Engineer: A lone tryptophan sits among many acidic residues at this site on the inorganic diphosphatase from Chitinophaga.

The target sequence is: MIIKELHVVIETPKGSSEKYDFDPVSRFFVMSQSLPAGMMFPFDMGFIPGTRAEDGNPFDVMVLSEFKTFTGCMIKCRLIGAIKAIVHEPDGVQVRWDRYIAVPFLSRVYKELDVVPDKLVRELEGFFMAYHGLEGRSFKPVGYLDAAPAYEQIKFV

The starting minibinder, 65 residues long, is: SYEEMSDDEKIAYAKREIKIAKAQLKAVGNNDSPEAEELRRKLTVLYNKLYYYKKYRRIRRLLAQ

Backbone model:
């Protein structure tokens, strides 16, 4: 089938308790916050350069990988799908929070993975409930997209 | 101009637009109508903008220290 290729720039590596964000003005990757003790990002977090969501920012991607990455590296990935979620803001407004899921082309562990696994969804739910809860927000997964429909949502500029 | 708005000005603008959109959604009943659906979509975009404006303000403040 058609492979949905993505170039992903890693901001925050898996296992990090520090959040790093790319600043397009200064062009630095900046350590912007630290998570509470014992809390770590469960996957590589990054963005797809050359894309623009409705909010004006590049699309965010989570990379499922066996590799030790670092902030600022670019990984050629294939898209496997997206998790659809809702965040409830403290004022009660429901906000869509969708995240795209990819694996590196060079992955041996995830070479045959072509769907978002249920175990991944449970791990993300646990982490993002705690993460969003730090700011008084709730988090609820509501579905997923296969690779093809997920790819169609990504707007290349 | 919008192109030259500071981080604080962008945040204030997004918060004002959210307040307006929330009032509009309440007025139409937050139901399954096309009008309510569009307002919920607009709120999603506005909250995402607000999140990123706050993120970039935090980053700018850190770099200025």
């Amino acid at each position: 089938m058609i492979i949905k290729e993505l170039h992903v720039v890693i901001e925050t590596p898996k296992g990090s308790s520090e959040k790093y964000d790319f600043d397009p003005v200064s062009r630095f990757f900046v350590m912007s916050q630290s998570l509470p003790a014992g809390m770590m990002f469960p996957f590589d977090m990054g963005f797809i350069p050359g894309t623009r969501a409705e909010d004006g920012n590049p699309f965010d991607v989570m990379v499922l990988s066996e590799f030790k990455t670092f902030t600022g590296c670019m990984i050629k990935c294939r898209l496997i799908g997206a998790i659809k979620a809702i965040v409830h803001e403290p004022d009660g407004v429901q906000v869509r929070w969708d995240r795209y899921i990819a694996v590196p082309f060079l992955s041996r562990v995830y070479k045959e993975l072509d769907v978002v696994p249920d175990k991944l969804v449970r791990e993300l739910e646990g982490f993002f409930m705690a993460y969003h809860g730090l700011e008084g927000r709730s988090f609820k997964p509501v579905g997923y997209l296969d690779a093809a429909p997920a790819y169609e949502q990504i707007k290349f500029v | 101009s919008y192109e030259e708005m500071s981080d604080d000005e962008k945040i204030a603008y997004a918060k004002r637009e959210i307040k307006i959109a929330k009032a509009q959604l309440k007025a139409v009943g937050n139901n399954d109508s096309p009008e309510a659906e569009e307002l919920r979509r607009k709120l999603t975009v506005l909250y995402n903008k607000l999140y990123y404006y706050k993120k970039y303000r935090r980053i700018r403040r850190l770099l200025a220290q």

How do they meet?

Analyst: Mostly through the binder's second helix, which lies across strands and loops of the target. Every structure and outcome here is computed, and none comes from measurement. Each design is compared with the parent sequence, meaning the best one so far.

Engineer: What does Leu63Ile do, near the end of that helix?

Analyst: It is predicted to be neutral. Leucine rests against the target's Val30, and isoleucine keeps that contact while also reaching Phe28. Either hydrophobic side chain seems to suit this patch, and the parent sequence stays.

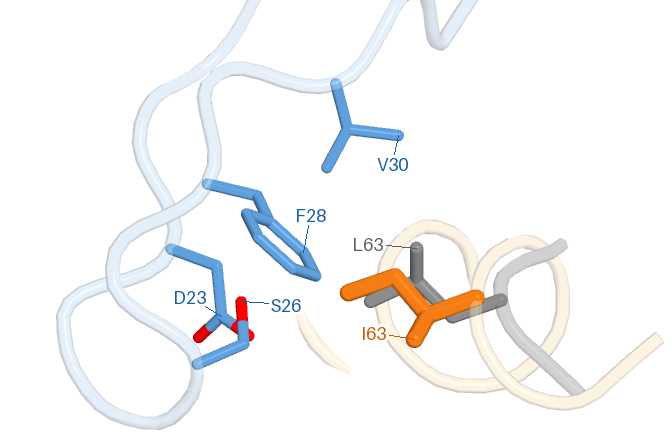
Leu63Ile is shown with the old side chain in gray, the new one in orange, and target residues including Phe28 and Val30 in blue. In every panel, a dashed line is a polar contact in that particular model; only those that persist from model to model count as bonds in the text.

Engineer: And Tyr51Trp with Tyr56Lys, in the same helix?

Analyst: The pair is predicted to be tolerated, with no gain, and is not kept. Tyr51 only grazes the target's Lys19 and Tyr131, whereas tryptophan hydrogen-bonds to its Glu89 and lies against Glu135 and Arg137. However, Lys56 gives up the contact with target Pro24, and the binder's Tyr52 loses its hydrogen bond to target Asp60. Gains and losses may cancel.

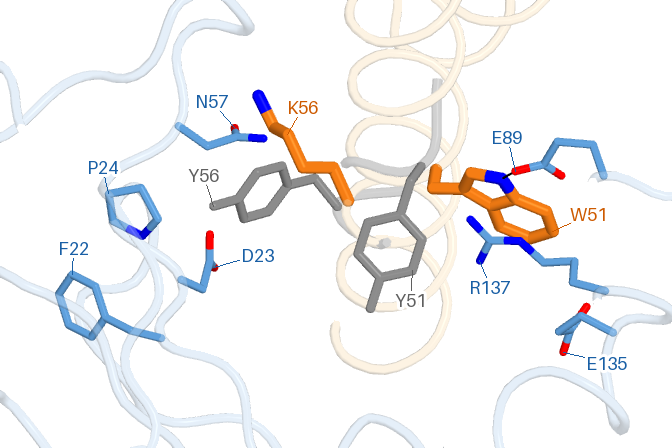
Tyr51Trp and Tyr56Lys appear with target Pro24, Glu89, Glu135 and Arg137.

Engineer: How does Lys49Asn fare, midway along the helix?

Analyst: It underperforms in silico by a wide margin. Lysine lies against Asp55 in a target loop, which the shorter asparagine hardly reaches. Losing both reach and positive charge beside an acidic loop is a plausible cause.

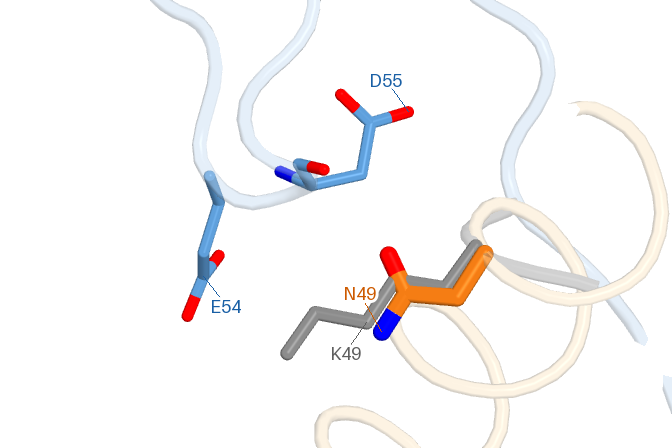
Lys49Asn is drawn beside target Glu54 and Asp55.

Engineer: What about Tyr51Ile?

Analyst: It is predicted to be severely damaging, and the binder cannot be placed reliably on the target. Tyrosine's faint contacts do not explain that. Since tryptophan is tolerated in the earlier pair, an aromatic ring may matter here.

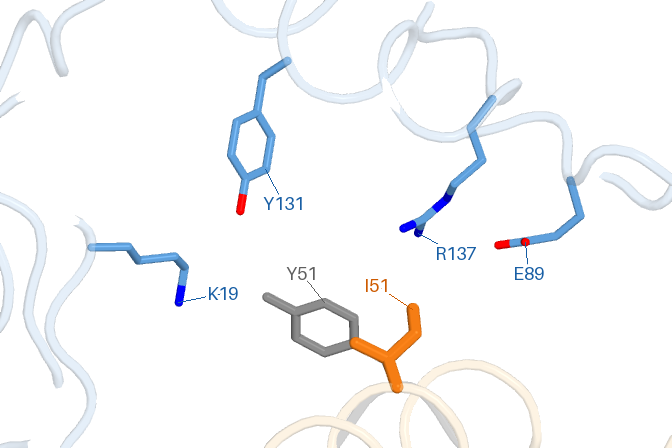
Tyr51Ile is shown with target Lys19, Glu89, Tyr131 and Arg137.

Engineer: And Thr44Phe, earlier in the helix?

Analyst: That design is inferior by the score. Threonine touches the target's Val95 and Arg96 and hydrogen-bonds to the Arg96 backbone. Phenylalanine meets target Ile86, Gln94 and Arg96 but has no hydroxyl for that bond. The binder's Lys22 and Leu43 also lose their contacts, suggesting that the bulky ring shifts the fit.

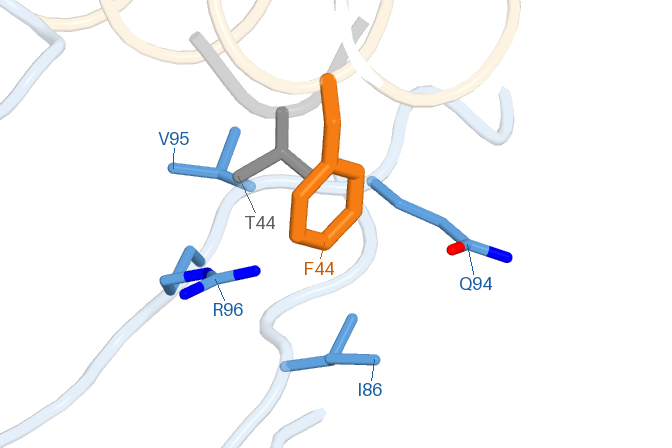
Thr44Phe appears with target Ile86, Gln94, Val95 and Arg96.

Engineer: What happens with Arg60His, toward the helix's far end?

Analyst: It outperforms the parent sequence in silico and is carried forward. Arginine has no consistent partner, while histidine hydrogen-bonds to the target's Asp23, and the binder's Ile59 gains contact with target Ser32. The shorter side chain probably puts its donor at a better distance from the carboxylate.

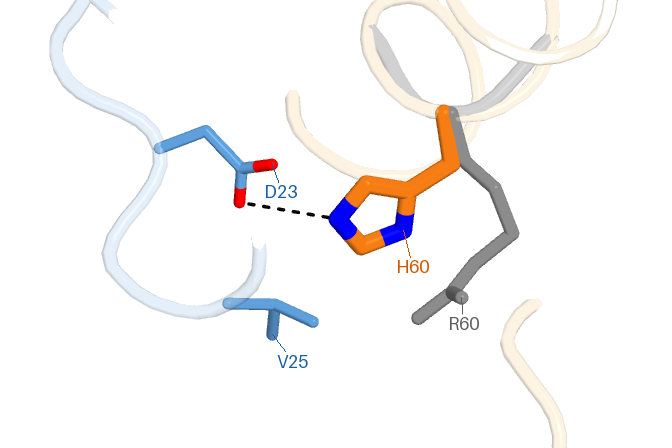
Arg60His is drawn with target Asp23 and Val25.

Engineer: What about Arg41Tyr, early in the helix?

Analyst: The score shows no real change, so arginine stays. Its salt bridge to the target's Glu54 gives way to a glancing touch from tyrosine, which suggests that this bridge is dispensable.

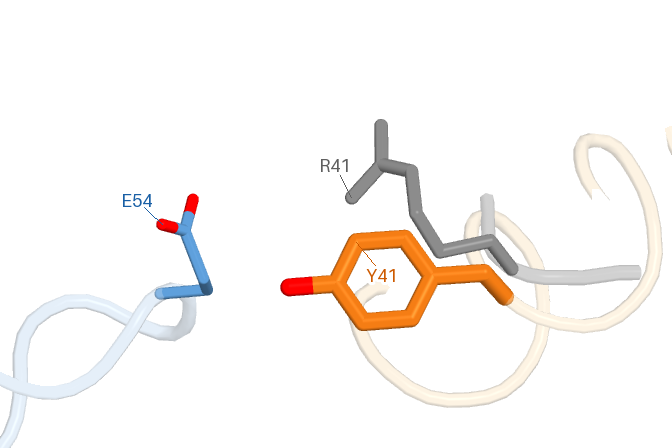
Arg41Tyr is shown beside target Glu54.

Engineer: And Asn48Arg, in the middle of the helix?

Analyst: This mutation is predicted to be beneficial and joins the parent sequence. Asparagine simply rests against the target's Asp55. Arginine forms a salt bridge with it and extends to Val95 and Trp97, that lone tryptophan. The binder's Tyr51 and Tyr52 also settle against the tryptophan. A long, positive side chain seems well matched to an acid with hydrophobic neighbors.

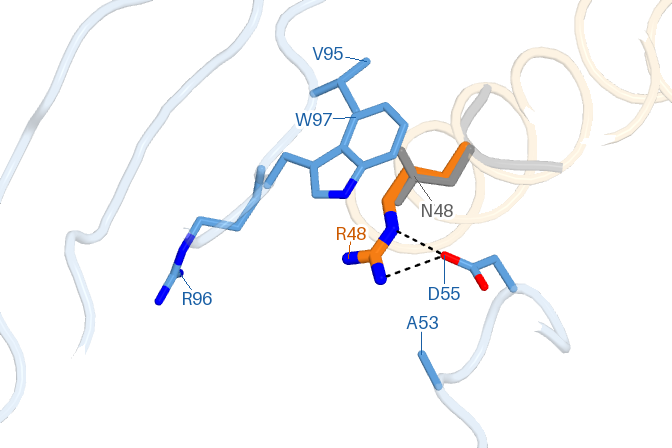
Asn48Arg appears with target Asp55, Val95 and Trp97.

Engineer: How do Tyr47Arg and Tyr56Leu fare together?

Analyst: They are predicted to be deleterious. Tyr47 lies against the target's Glu89, Val93 and Val95 and hydrogen-bonds to Asp91. Arginine makes salt bridges to both acids but loses Val93, while Leu56 only brushes target Asp23 and Pro24. Lost packing may outweigh the charge pairing, though neither mutation can be blamed alone.

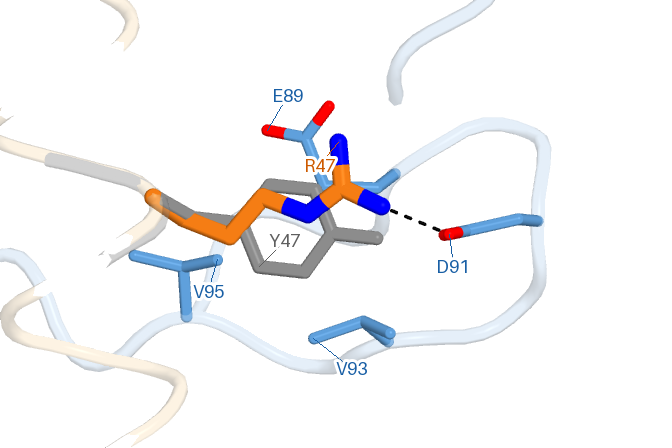
Tyr47Arg is drawn with target Glu89, Asp91, Val93 and Val95.

Engineer: What about the neighbors Ile59Ala and His60Glu?

Analyst: By the score, that design is far inferior. Isoleucine spans the target's Asp21, Asp23, Val30 and Ser32, and alanine retains only Asp23 and Val30. Glutamate loses histidine's hydrogen bond to target Asp23 and its contact with Val25, and brings negative charge toward an acidic surface. Either mutation, or both, could be responsible.

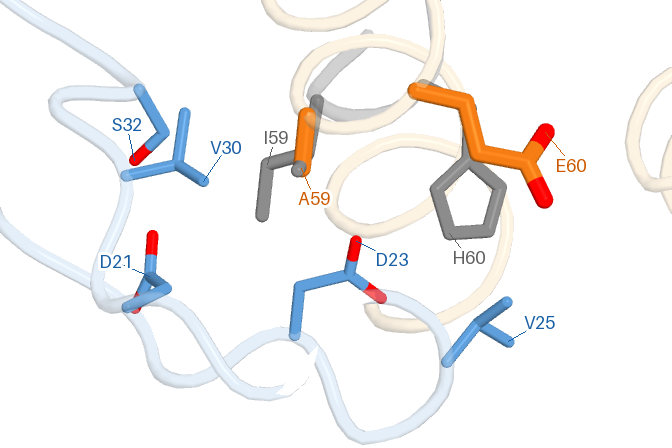
Ile59Ala and His60Glu are shown with target Asp21, Asp23, Val25, Val30 and Ser32.

Engineer: And Tyr56Ile by itself?

Analyst: It underperforms in silico. Tyrosine sits against the target's Pro24, while isoleucine scarcely meets that residue or Phe22. The binder's Tyr52 also loses contact with target Asp55, Asp60 and Trp97. Aromatic rings often pair well with proline, and Trp51 may be offsetting a similar loss in the earlier Tyr56Lys design.

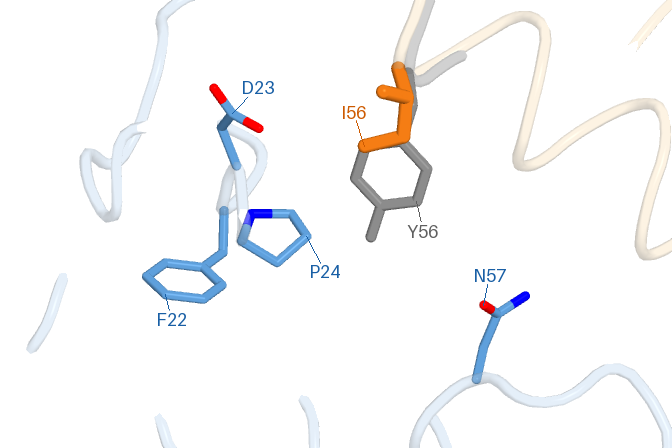
Tyr56Ile appears with target Phe22, Asp23, Pro24 and Asn57.

Engineer: What does Lys22Asn, in the first helix, do alongside Arg48Leu?

Analyst: The combination is predicted to be damaging. Lys22 forms a salt bridge with the target's Asp91 and touches Val93, but asparagine hardly reaches either. Leu48 preserves arginine's packing without its bridge to target Asp55. The missing charge pairs are a likely cause, though their shares cannot be separated.

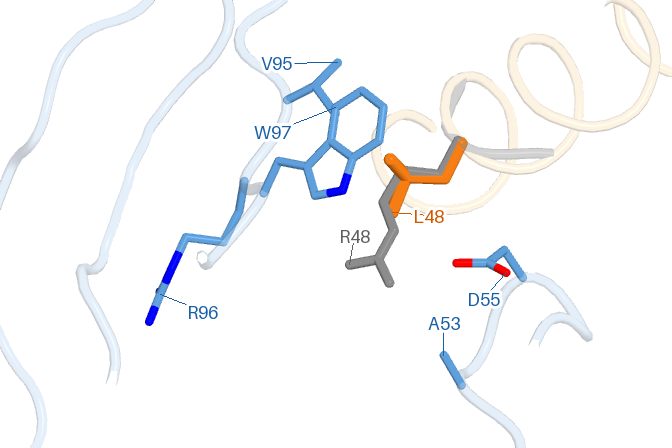
Arg48Leu is drawn with target Asp55, Val95 and Trp97.

Engineer: How about Ile59Gln?

Analyst: It is inferior to the parent sequence by the score. Of isoleucine's partners on the target strands, glutamine keeps only Val30, and the binder's Thr44 loses its hydrogen bond to the target backbone. A branched hydrophobic side chain appears to fill this spot better than a flexible polar one.

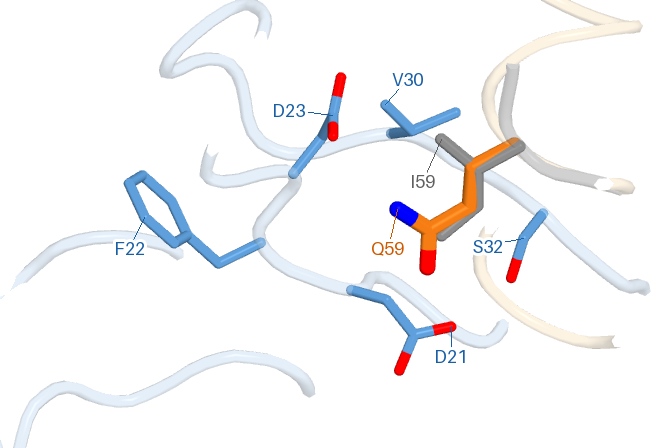
Ile59Gln is shown with target Asp21, Asp23, Val30 and Ser32.

Engineer: And Tyr47Lys?

Analyst: It is predicted to be neutral, so tyrosine remains. Lysine still lies against the target's Glu89, Val93 and Val95, and trades the hydrogen bond for salt bridges to Glu89 and Asp91. Its aliphatic stem and charged tip apparently stand in for the ring and hydroxyl.

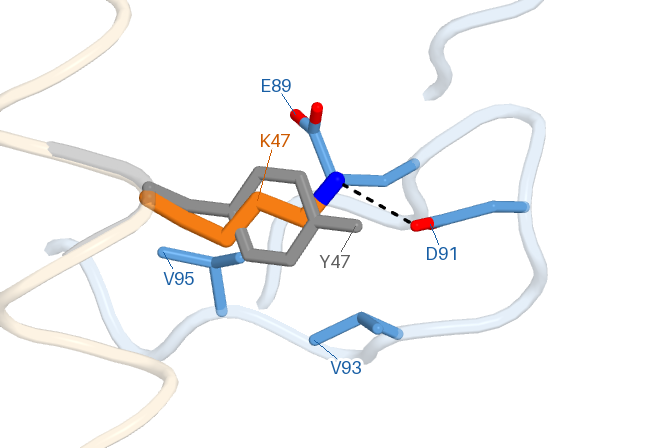
Tyr47Lys appears with target Glu89, Asp91, Val93 and Val95.

Engineer: What happens with Arg48Glu?

Analyst: It is predicted to be strongly deleterious. The salt bridge to the target's Asp55 becomes a close approach of like charges, and this position loses target Val95 and Trp97. Glutamate does hydrogen-bond to the backbone of target Arg96, but repulsion and lost packing probably dominate.

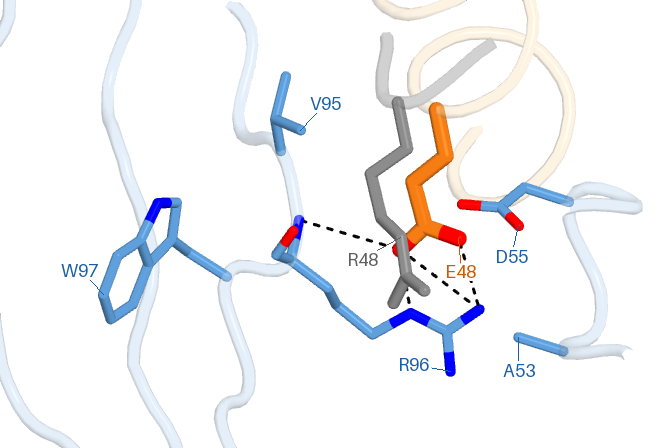
Arg48Glu is drawn with target Asp55, Val95, Arg96 and Trp97.

Engineer: And Arg41His with Tyr53Ala, both in the second helix?

Analyst: Together they are predicted to be advantageous, and both enter the parent sequence. Histidine replaces the salt bridge to the target's Glu54 with a hydrogen bond, while position 53 has no stable target contact before or after. The contacts do not explain the gain, and neither mutation earns the credit alone.

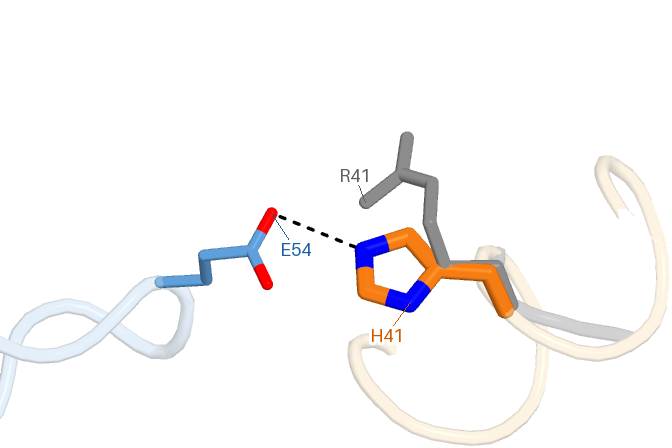
Arg41His is shown beside target Glu54.

Engineer: What about Val45Ile, a turn along from the binder's His41?

Analyst: It performs about the same in silico, and valine stays. Both side chains lean on the target's Glu54, and the extra carbon finds no new partner.

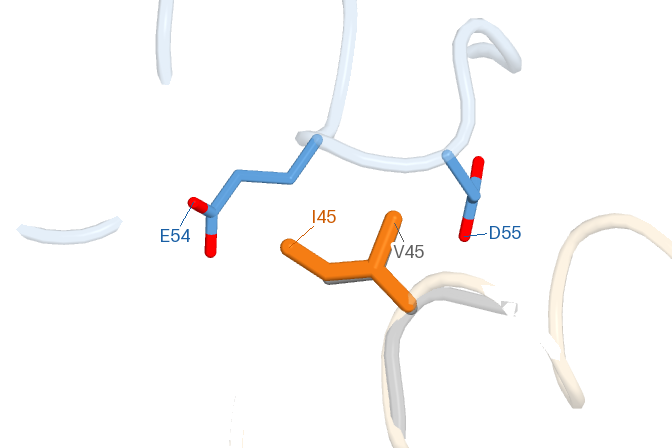
Val45Ile appears with target Glu54 and Asp55.

Engineer: Which design is best overall?

Analyst: The one carrying Arg41His, Asn48Arg, Tyr53Ala and Arg60His. It far outperforms the starting design in silico, and its interface is predicted with confidence.

Its sequence is: SYEEMSDDEKIAYAKREIKIAKAQLKAVGNNDSPEAEELRHKLTVLYRKLYYAKKYRRIHRLLAQ

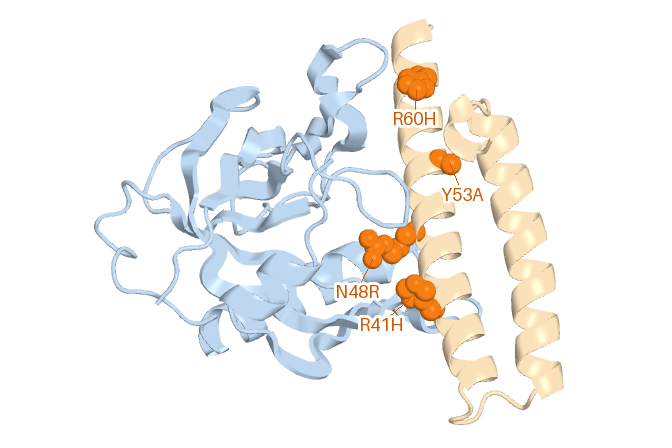
The whole final complex shows the target in pale blue and the binder in pale orange, with side chains that differ from the start as orange spheres.

Engineer: So what does this target want from a binder?

Analyst: The predictions favor a helix that presents long, positive side chains to the target's Asp55, as the binder's Arg48 and Lys49 do, with the arginine also reaching target Trp97. They favor a small hydrogen-bonding residue at binder position 44, aromatic rings at 51 and 56, isoleucine at 59, and histidine at 60 facing target Asp23. The binder's Lys22 and Tyr52 add modelled polar contacts, though neither is varied alone. There is latitude at 41, 45 and 63, and 47 accepts tyrosine or lysine.

The predictions disfavor bulk at 44, shortening and neutralizing 49, isoleucine at 51 or 56, and glutamine at 59. They also argue against acidic side chains facing the target's aspartates, clearly at 48 and possibly at 60.